# Designing a minibinder against a FeoA-like domain

The target is a ferrous iron transporter FeoA-like domain-containing protein from the FCB group.

Target sequence: MESNSKLPQQTMPLTKWIAGEEGVIEAIEGSNRLALRLREVGAVPGALVRILRTGCPVIIQVGTSRFCLRNVDAGCIRGRRAA

Starting minibinder: QNHEGNFGLGPEEATEENLSEVVFSMASYADRISKEKGKEEGRKVMIEAVRKVLKKFSKKKIMKKVKEARKYFPDILDDELIEELESLQ

Folding the sequences together gives this model.
């Protein structure tokens, strides 16, 4: 199947990304508590993120560190995938 | 800062349905501790977490999930830690 890599990039929840995709976090739409926890690990707007695993849990990589997120929390992180 | 639980689930929350998520979360937290406080501390955290899950689940079930988690957290889930976890009573 052909990839949609040539289409304009859209901001989407990380739960809509597939394993291996990377891009830039653009917004955190969850609770202030979740936003503070993500900031502690560098997962903030402007940061590069890669999806390592989808499902429950979602596993992401930010820099050299890897984090498990509950699926609902991953759904609160929106970003733009790299072309 | 405060590490109020990992982003995932802790060992006390383990059920048949969420065992994978709990074990992955335990490994993720141990990996983070190992990078922040040293490998021995991360190892101790993981061992303690597995002991708690052993109260509810067989070692065979737990180790299956630990070995799956190793794909994502190979630095903390090394051969030495795996061997030690296999030997827990």
């Amino acid at each position: 199947m052909e990839s949609n890599s040539k289409l304009p990039q859209q901001t989407m929840p990380l739960t809509k990304w597939i394993a291996g995709e990377e891009g830039v976090i653009e917004a955190i739409e969850g609770s202030n508590r979740l936003a503070l926890r993500l900031r502690e690990v560098g997962a903030v707007p402007g940061a590069l993120v890669r999806i390592l695993r989808t499902g429950c849990p979602v596993i992401i990589q930010v820099g050299t560190s890897r984090f498990c997120l509950r699926n609902v929390d991953a759904g609160c992180i929106r970003g733009r995938r790299a072309a | 800062q405060n590490h109020e639980g990992n982003f995932g689930l802790g060992p006390e929350e383990a059920t048949e349905e969420n065992l994978s998520e709990v074990v992955f979360s335990m490994a993720s937290y141990a990996d983070r501790i190992s990078k922040e406080k040293g490998k021995e501390e991360g190892r101790k955290v993981m061992i303690e977490a597995v002991r708690k899950v052993l109260k509810k689940f067989s070692k065979k079930k737990i180790m299956k999930k630990v070995k799956e988690a190793r794909k994502y957290f190979p630095d903390i889930l090394d051969d030495e830690l795996i061997e030690e976890l296999e030997s827990l009573q």

Every structure here, and every gain, loss or lack of change, is computed rather than measured.

## 1. What does Ser20→Glu do for the binder?

Result: The modelled interface improves. Ser20, in the binder's first helix, has no lasting contact, whereas the longer, negatively charged glutamate forms a salt bridge with the target's Arg53, the likely source of the gain. Binder Leu9 also settles against target Arg70. This candidate becomes the working design.

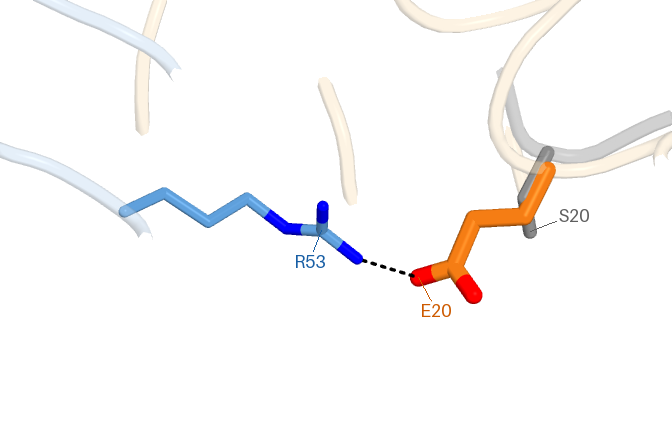
Ser20→Glu beside target Arg53, with the old side chain gray, the new one orange and the target's residues blue. Throughout, dashed lines are the polar contacts of just the one model drawn; the discussion ignores those that don't recur across predictions.

## 2. How does Glu13→Asp fare?

Result: Predicted binding is about the same. The substitution shortens a binder loop side chain while keeping its charge, and neither version engages the target consistently here. Glu13 stays.

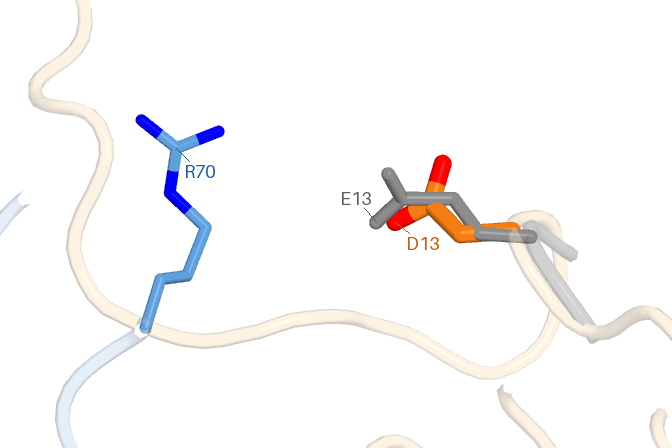
Glu13→Asp, shown with target Arg70.

## 3. What follows from Gly8→Val + Leu9→Lys + Arg32→Tyr?

Result: The combination is predicted to be harmful and is dropped. Loop residue Leu9 rests against the target's Arg70, and lysine loses that contact, perhaps through repulsion between positive charges. Val8 only grazes Arg70, while position 32 in the first helix merely brushes target Phe67 before and after. No substitution can be blamed individually.

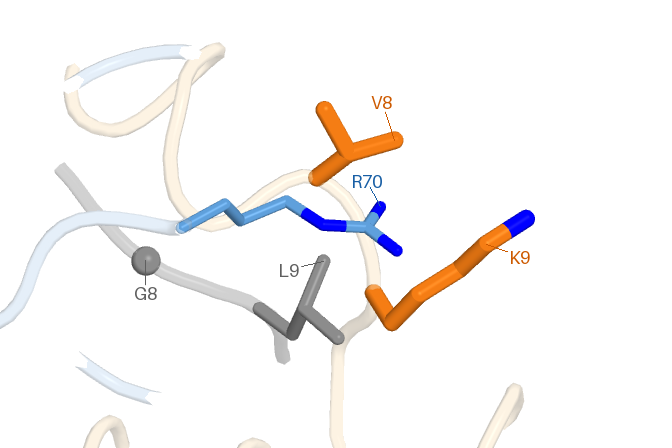
Gly8→Val and Leu9→Lys near target Arg70, with the old binder laid onto the new pose.

## 4. What is the effect of Tyr72→Gln?

Result: It brings a large predicted loss. From the binder's third helix, Tyr72 lies against the target's Leu52, Arg53 and Ile59 and makes a backbone hydrogen bond with Arg66. Glutamine keeps that bond and the Ile59 contact but loses Leu52 and Arg53, suggesting that this patch needs the ring's broad surface. Tyr72 is retained.

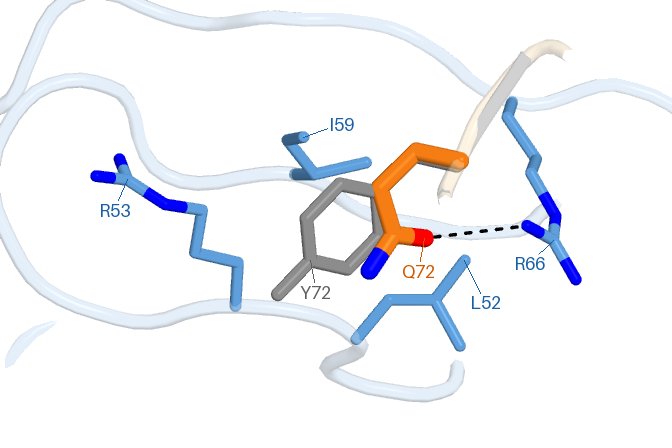
Tyr72→Gln among target Leu52, Arg53, Ile59 and Arg66.

## 5. How does the calculation judge Glu21→Val?

Result: Valine is strongly disfavored, so Glu21 stays. Both side chains reach from the first helix to the target's Cys56 and Pro57, although binder Phe73 now loses its contact with target Cys68. The local contacts do not explain so large a drop.

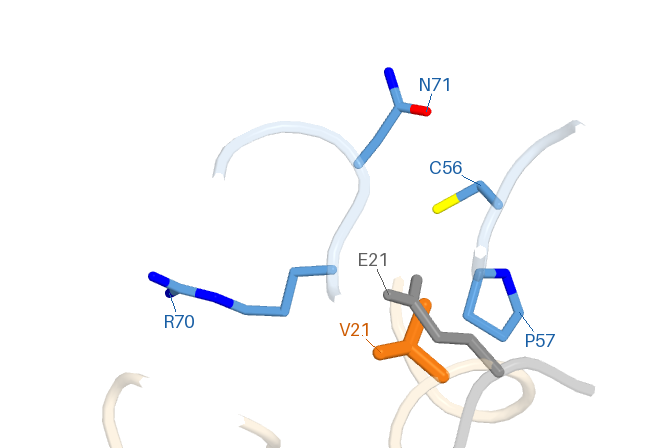
Glu21→Val with target Cys56, Pro57, Arg70 and Asn71.

## 6. What happens with Tyr72→Asp?

Result: The modelled interface deteriorates sharply, and the candidate is discarded. The binder cannot be placed reliably, so its new contacts are unknown. A short, charged side chain is probably a poor replacement for a ring covering the target's hydrophobic Leu52 and Ile59, even with arginines nearby.

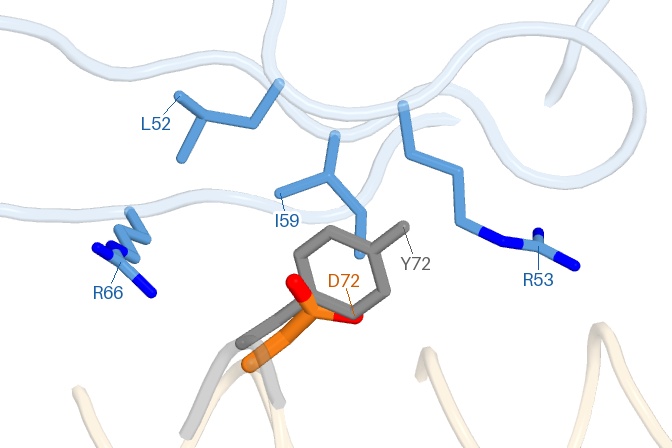
Tyr72→Asp with target Leu52, Arg53, Ile59 and Arg66.

## 7. What comes of Glu4→Asp + Gly8→Ile + Ser25→Trp?

Result: Predicted binding is reduced, and none of these is kept. Ser25 in the first helix only skims the target's Cys68, whereas tryptophan spreads across Pro57, Cys68, Leu69 and Arg70. Loop positions 4 and 8 remain marginal.

Meanwhile, binder Asn6 loses a backbone hydrogen bond with target Arg37, and binder Phe7 leaves target Leu38 and Val41. The added packing may come at the expense of the N-terminal loop's fit, though the responsible substitution is not isolated.

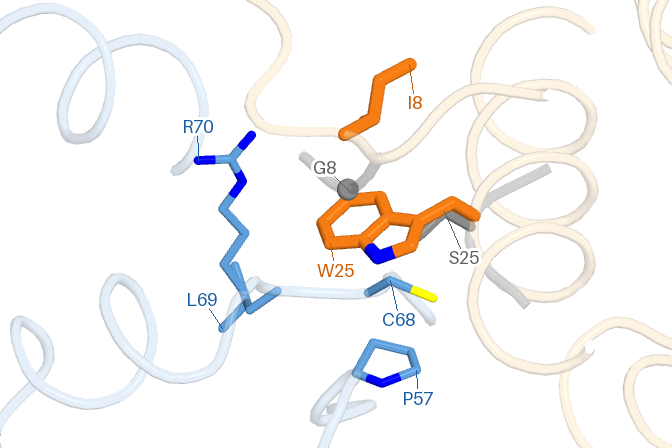
Ser25→Trp and Gly8→Ile with target Pro57, Cys68, Leu69 and Arg70.

## 8. How does His3→Asp + Glu21→Leu + Phe24→Trp perform?

Result: The calculation strongly disfavors this set, which is dropped. In the first helix, Trp24 meets the same target residues as phenylalanine: Arg53, Pro57 and Ile59. Leu21 keeps target Pro57 but trades Cys56 for Arg70, and loop position 3 loses a faint touch on target Arg37.

Binder Glu20 gains contact with Pro57, but binder Asn6 and Phe73 lose their links to target Arg37 and Cys68, respectively. Replacing Glu21 could account for much of the loss, so tryptophan's own effect is unknown.

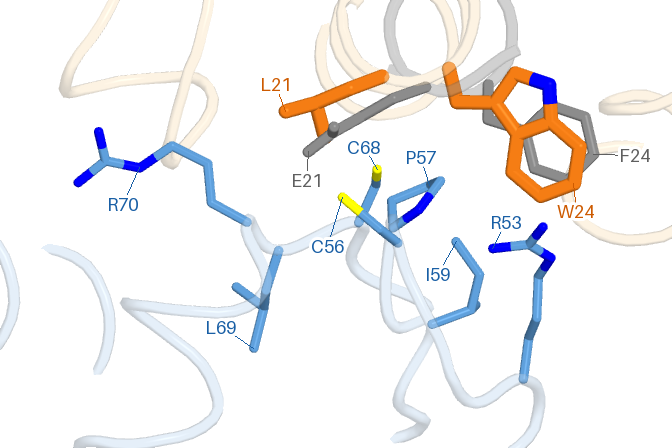
Phe24→Trp and Glu21→Leu with target Arg53, Cys56, Pro57, Ile59, Cys68, Leu69 and Arg70.

## 9. What does Met26→Leu do?

Result: It is predicted to be harmless, with no clear benefit. This position in the first helix does not engage the target with either hydrophobic side chain. The working design keeps Met26.

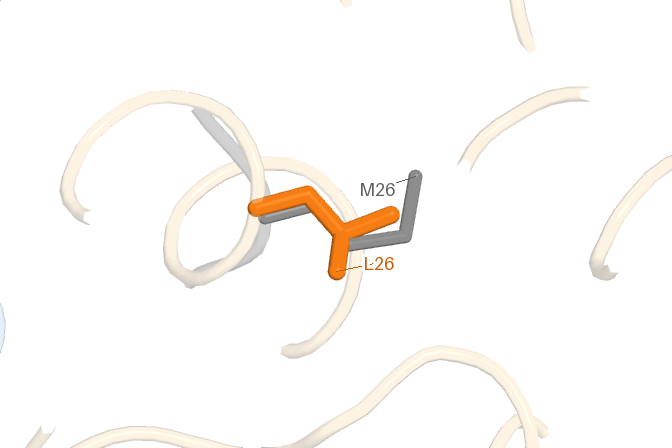
Met26→Leu, with no target residue close enough to draw.

## 10. What is the outcome of Phe24→Ser?

Result: Predicted binding is greatly reduced. The binder's phenylalanine covers target Arg53, Pro57 and Ile59, but serine reaches only Pro57. Binder Phe73 also separates from target Cys68. A small polar group presumably leaves this largely nonpolar surface underfilled, and Phe24 stays.

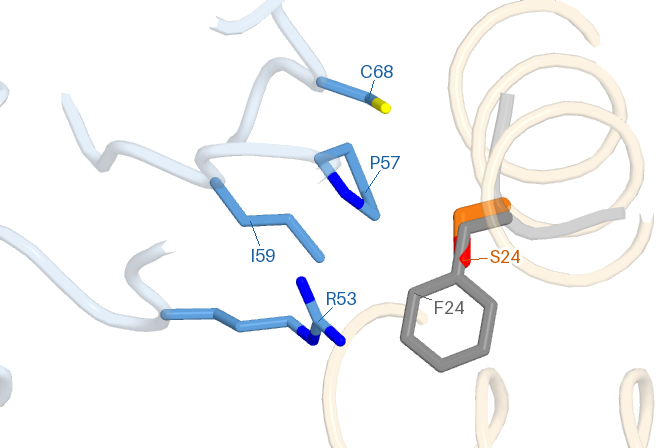
Phe24→Ser with target Arg53, Pro57, Ile59 and Cys68.

## 11. Where does Ser28→Pro + Tyr72→Glu + Phe73→Val lead?

Result: It leads to a large predicted loss, with no trustworthy binding arrangement, and is discarded. In the working design, Ser28 touches the target's Cys68 and hydrogen-bonds to its backbone, while loop residue Phe73 lies against target Ile59, Arg66 and Cys68. Proline lacks serine's hydroxyl and may distort the first helix, and the other substitutions remove neighboring aromatic rings. Any of these could contribute.

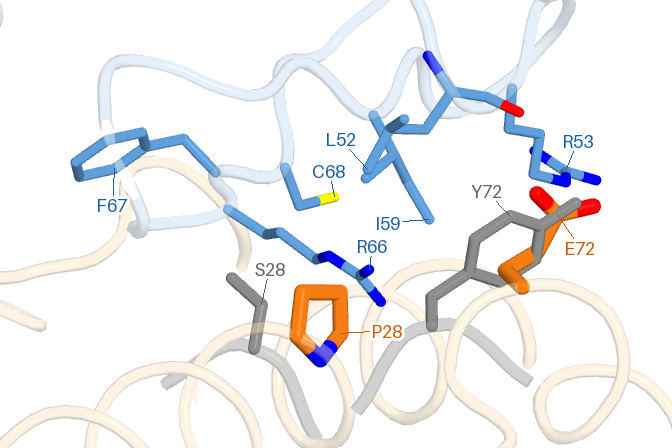
Tyr72→Glu and Ser28→Pro with target Leu52, Arg53, Ile59, Arg66, Phe67 and Cys68.

## 12. How does Glu21→Gln compare?

Result: The modelled interface deteriorates markedly, so Glu21 remains. Glutamine keeps the target's Pro57 but exchanges Cys56 for Arg70, and binder Phe73 again loses target Cys68. Because glutamine is similar in size but neutral, the negative charge may matter, perhaps through attraction to nearby Arg70. Glu21 shows no salt bridge to confirm this.

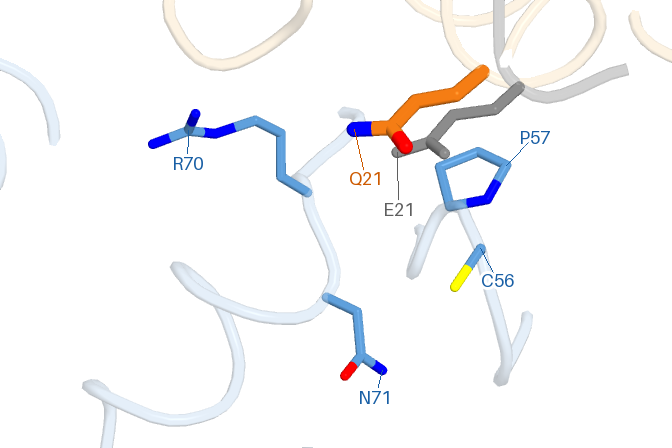
Glu21→Gln with target Cys56, Pro57, Arg70 and Asn71.

## 13. What follows from Phe7→Leu + Lys35→Arg + Met46→Phe?

Result: This is a predicted gain, and all three enter the working design. In the loop, the smaller Leu7 gives up the target's Leu34 and Leu38 but holds Arg37, Val41, Phe67 and Leu69. In the first helix, Lys35 only brushes target Thr64, whereas arginine hydrogen-bonds to Ser65. Position 46, in the second helix, stays out of the interface.

Binder Arg32 also gains a salt bridge with target Glu40. The added polar interactions may explain the gain, but no single substitution can be credited.

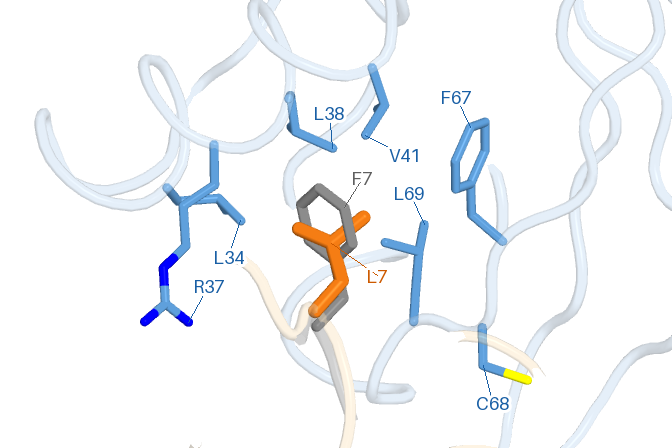
Phe7→Leu with target Leu34, Arg37, Leu38, Val41, Phe67, Cys68 and Leu69.

## 14. How does Glu21→Arg + Phe24→Ile + Tyr72→Phe fare?

Result: The combination is predicted to be very harmful and is not adopted. Phe72 preserves tyrosine's contacts, and Arg21 still meets the target's Cys56 and Pro57, but Ile24 no longer reaches target Arg53. Binder Leu7 loses target Arg37 and Val41, and binder Gly8 loses a backbone hydrogen bond with target Arg70. The reversed charge at 21 and the missing ring at 24 are plausible causes, leaving Phe72's own effect unresolved.

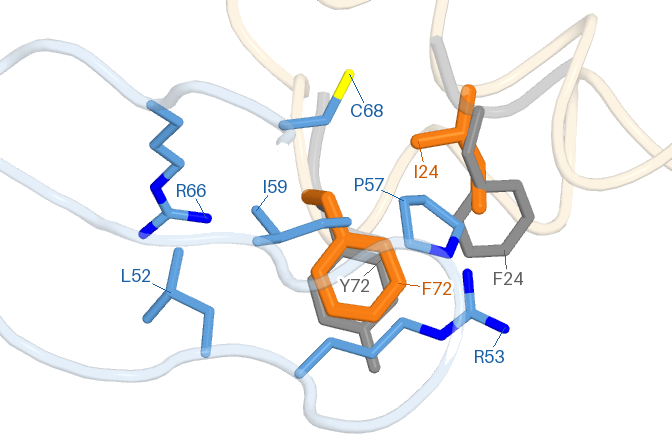
Tyr72→Phe and Phe24→Ile with target Leu52, Arg53, Pro57, Ile59, Arg66 and Cys68.

## 15. What is the effect of Glu21→His?

Result: Predicted binding falls steeply, and Glu21 stays. Histidine keeps the target's Cys56 and Pro57 and adds Arg70, so lost contacts cannot explain the outcome. Like valine and glutamine, it lacks the negative charge, which fits an electrostatic role for glutamate.

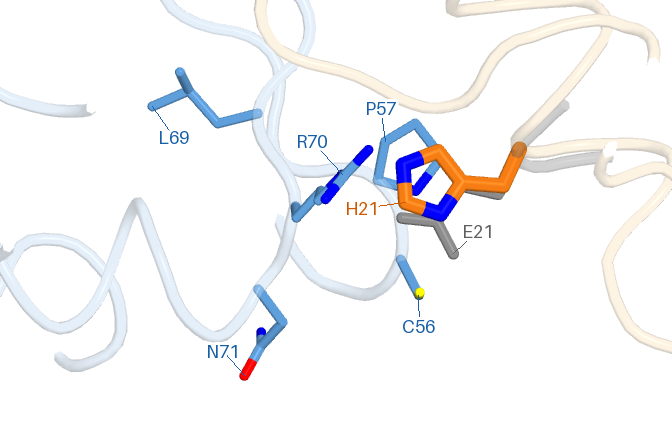
Glu21→His with target Cys56, Pro57, Leu69, Arg70 and Asn71.

## 16. What does Gly5→Arg do?

Result: The calculation favors it, and it joins the working design. This glycine in the binder's N-terminal loop makes only glancing contact with the target's Arg37 and Glu40. Arginine supplies a long, positive side chain that forms a salt bridge with Glu40, probably helping to anchor the loop.

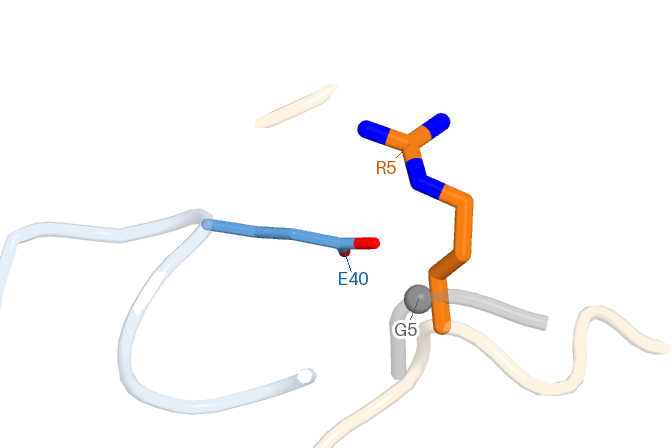
Gly5→Arg beside target Glu40.

## 17. What happens with Glu20→Ile?

Result: The modelled interface deteriorates greatly, so Glu20 is retained. Isoleucine cannot form the salt bridge with the target's Arg53 and only grazes that residue and Cys56. Together with the earlier serine comparison, this suggests that charge pairing is what position 20 contributes.

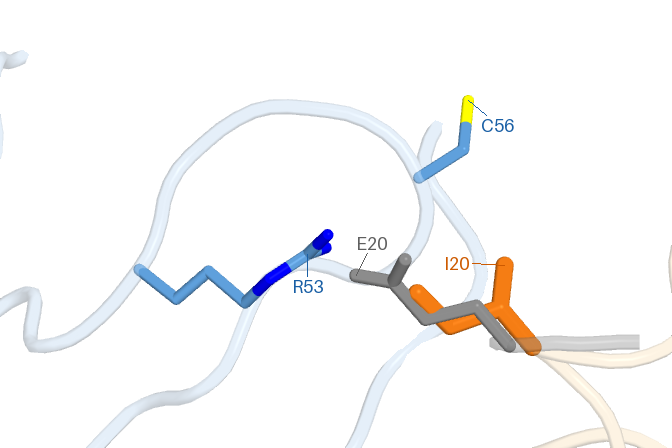
Glu20→Ile with target Arg53 and Cys56.

## 18. What comes of Glu20→Ala + Glu21→Asp + Arg32→Ala?

Result: A large predicted loss rules this candidate out. Ala20 loses the salt bridge with the target's Arg53, while Ala32 loses both the bridge with target Glu40 and the contact with Val41. Binder Glu4 also loses a backbone hydrogen bond with target Arg37. Asp21 keeps the negative charge and still touches target Cys56 and Pro57, but the other losses hide whether it could stand in for glutamate.

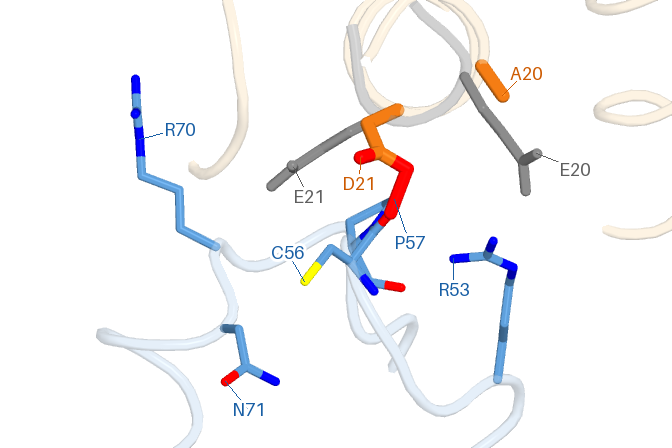
Glu21→Asp and Glu20→Ala with target Arg53, Cys56, Pro57, Arg70 and Asn71.

## What does this target want from a binder?

The best design is candidate 16, carrying Gly5→Arg + Phe7→Leu + Ser20→Glu + Lys35→Arg + Met46→Phe. Its predicted binding is greatly improved over the start, and its interface is modelled with confidence.

Final minibinder: QNHERNLGLGPEEATEENLEEVVFSMASYADRISREKGKEEGRKVFIEAVRKVLKKFSKKKIMKKVKEARKYFPDILDDELIEELESLQ

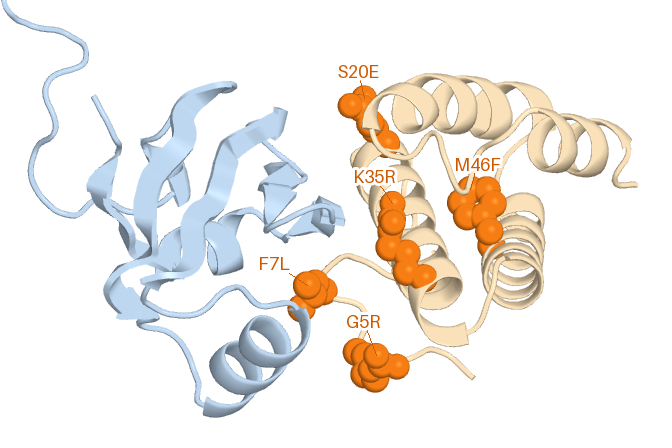
The final complex, with the target pale blue, the binder pale orange and side chains that differ from the start as orange spheres.

The predictions favor aromatic rings at binder positions 24 and 72, covering the target's Leu52, Arg53, Pro57 and Ile59 between them. Binder Phe73 and Ser28 adjoin this patch at target Cys68, though their importance is not tested separately.

Around that core, the predictions favor complementary charges: binder Glu20 opposite target Arg53, and binder Arg5 and Arg32 opposite target Glu40. Glutamate is also preferred at binder position 21, beside target Cys56 and Pro57, for reasons the contacts leave uncertain.

In the binder's N-terminal loop, hydrophobic Leu7 meets target Arg37, Val41, Phe67 and Leu69, and Glu4 makes a backbone hydrogen bond with Arg37. Binder Gly8, Leu9 and Glu13 gather at target Arg70, with Glu13 forming a salt bridge in the final model. Binder Arg35 and Phe46 are not among the final contacts, so their value is uncertain.

The calculation disfavors smaller polar replacements for Phe24 or Tyr72 and removal of the negative charge at 20 or 21. Combinations that loosen the N-terminal loop are also disfavored, even when a bulky side chain adds contacts elsewhere.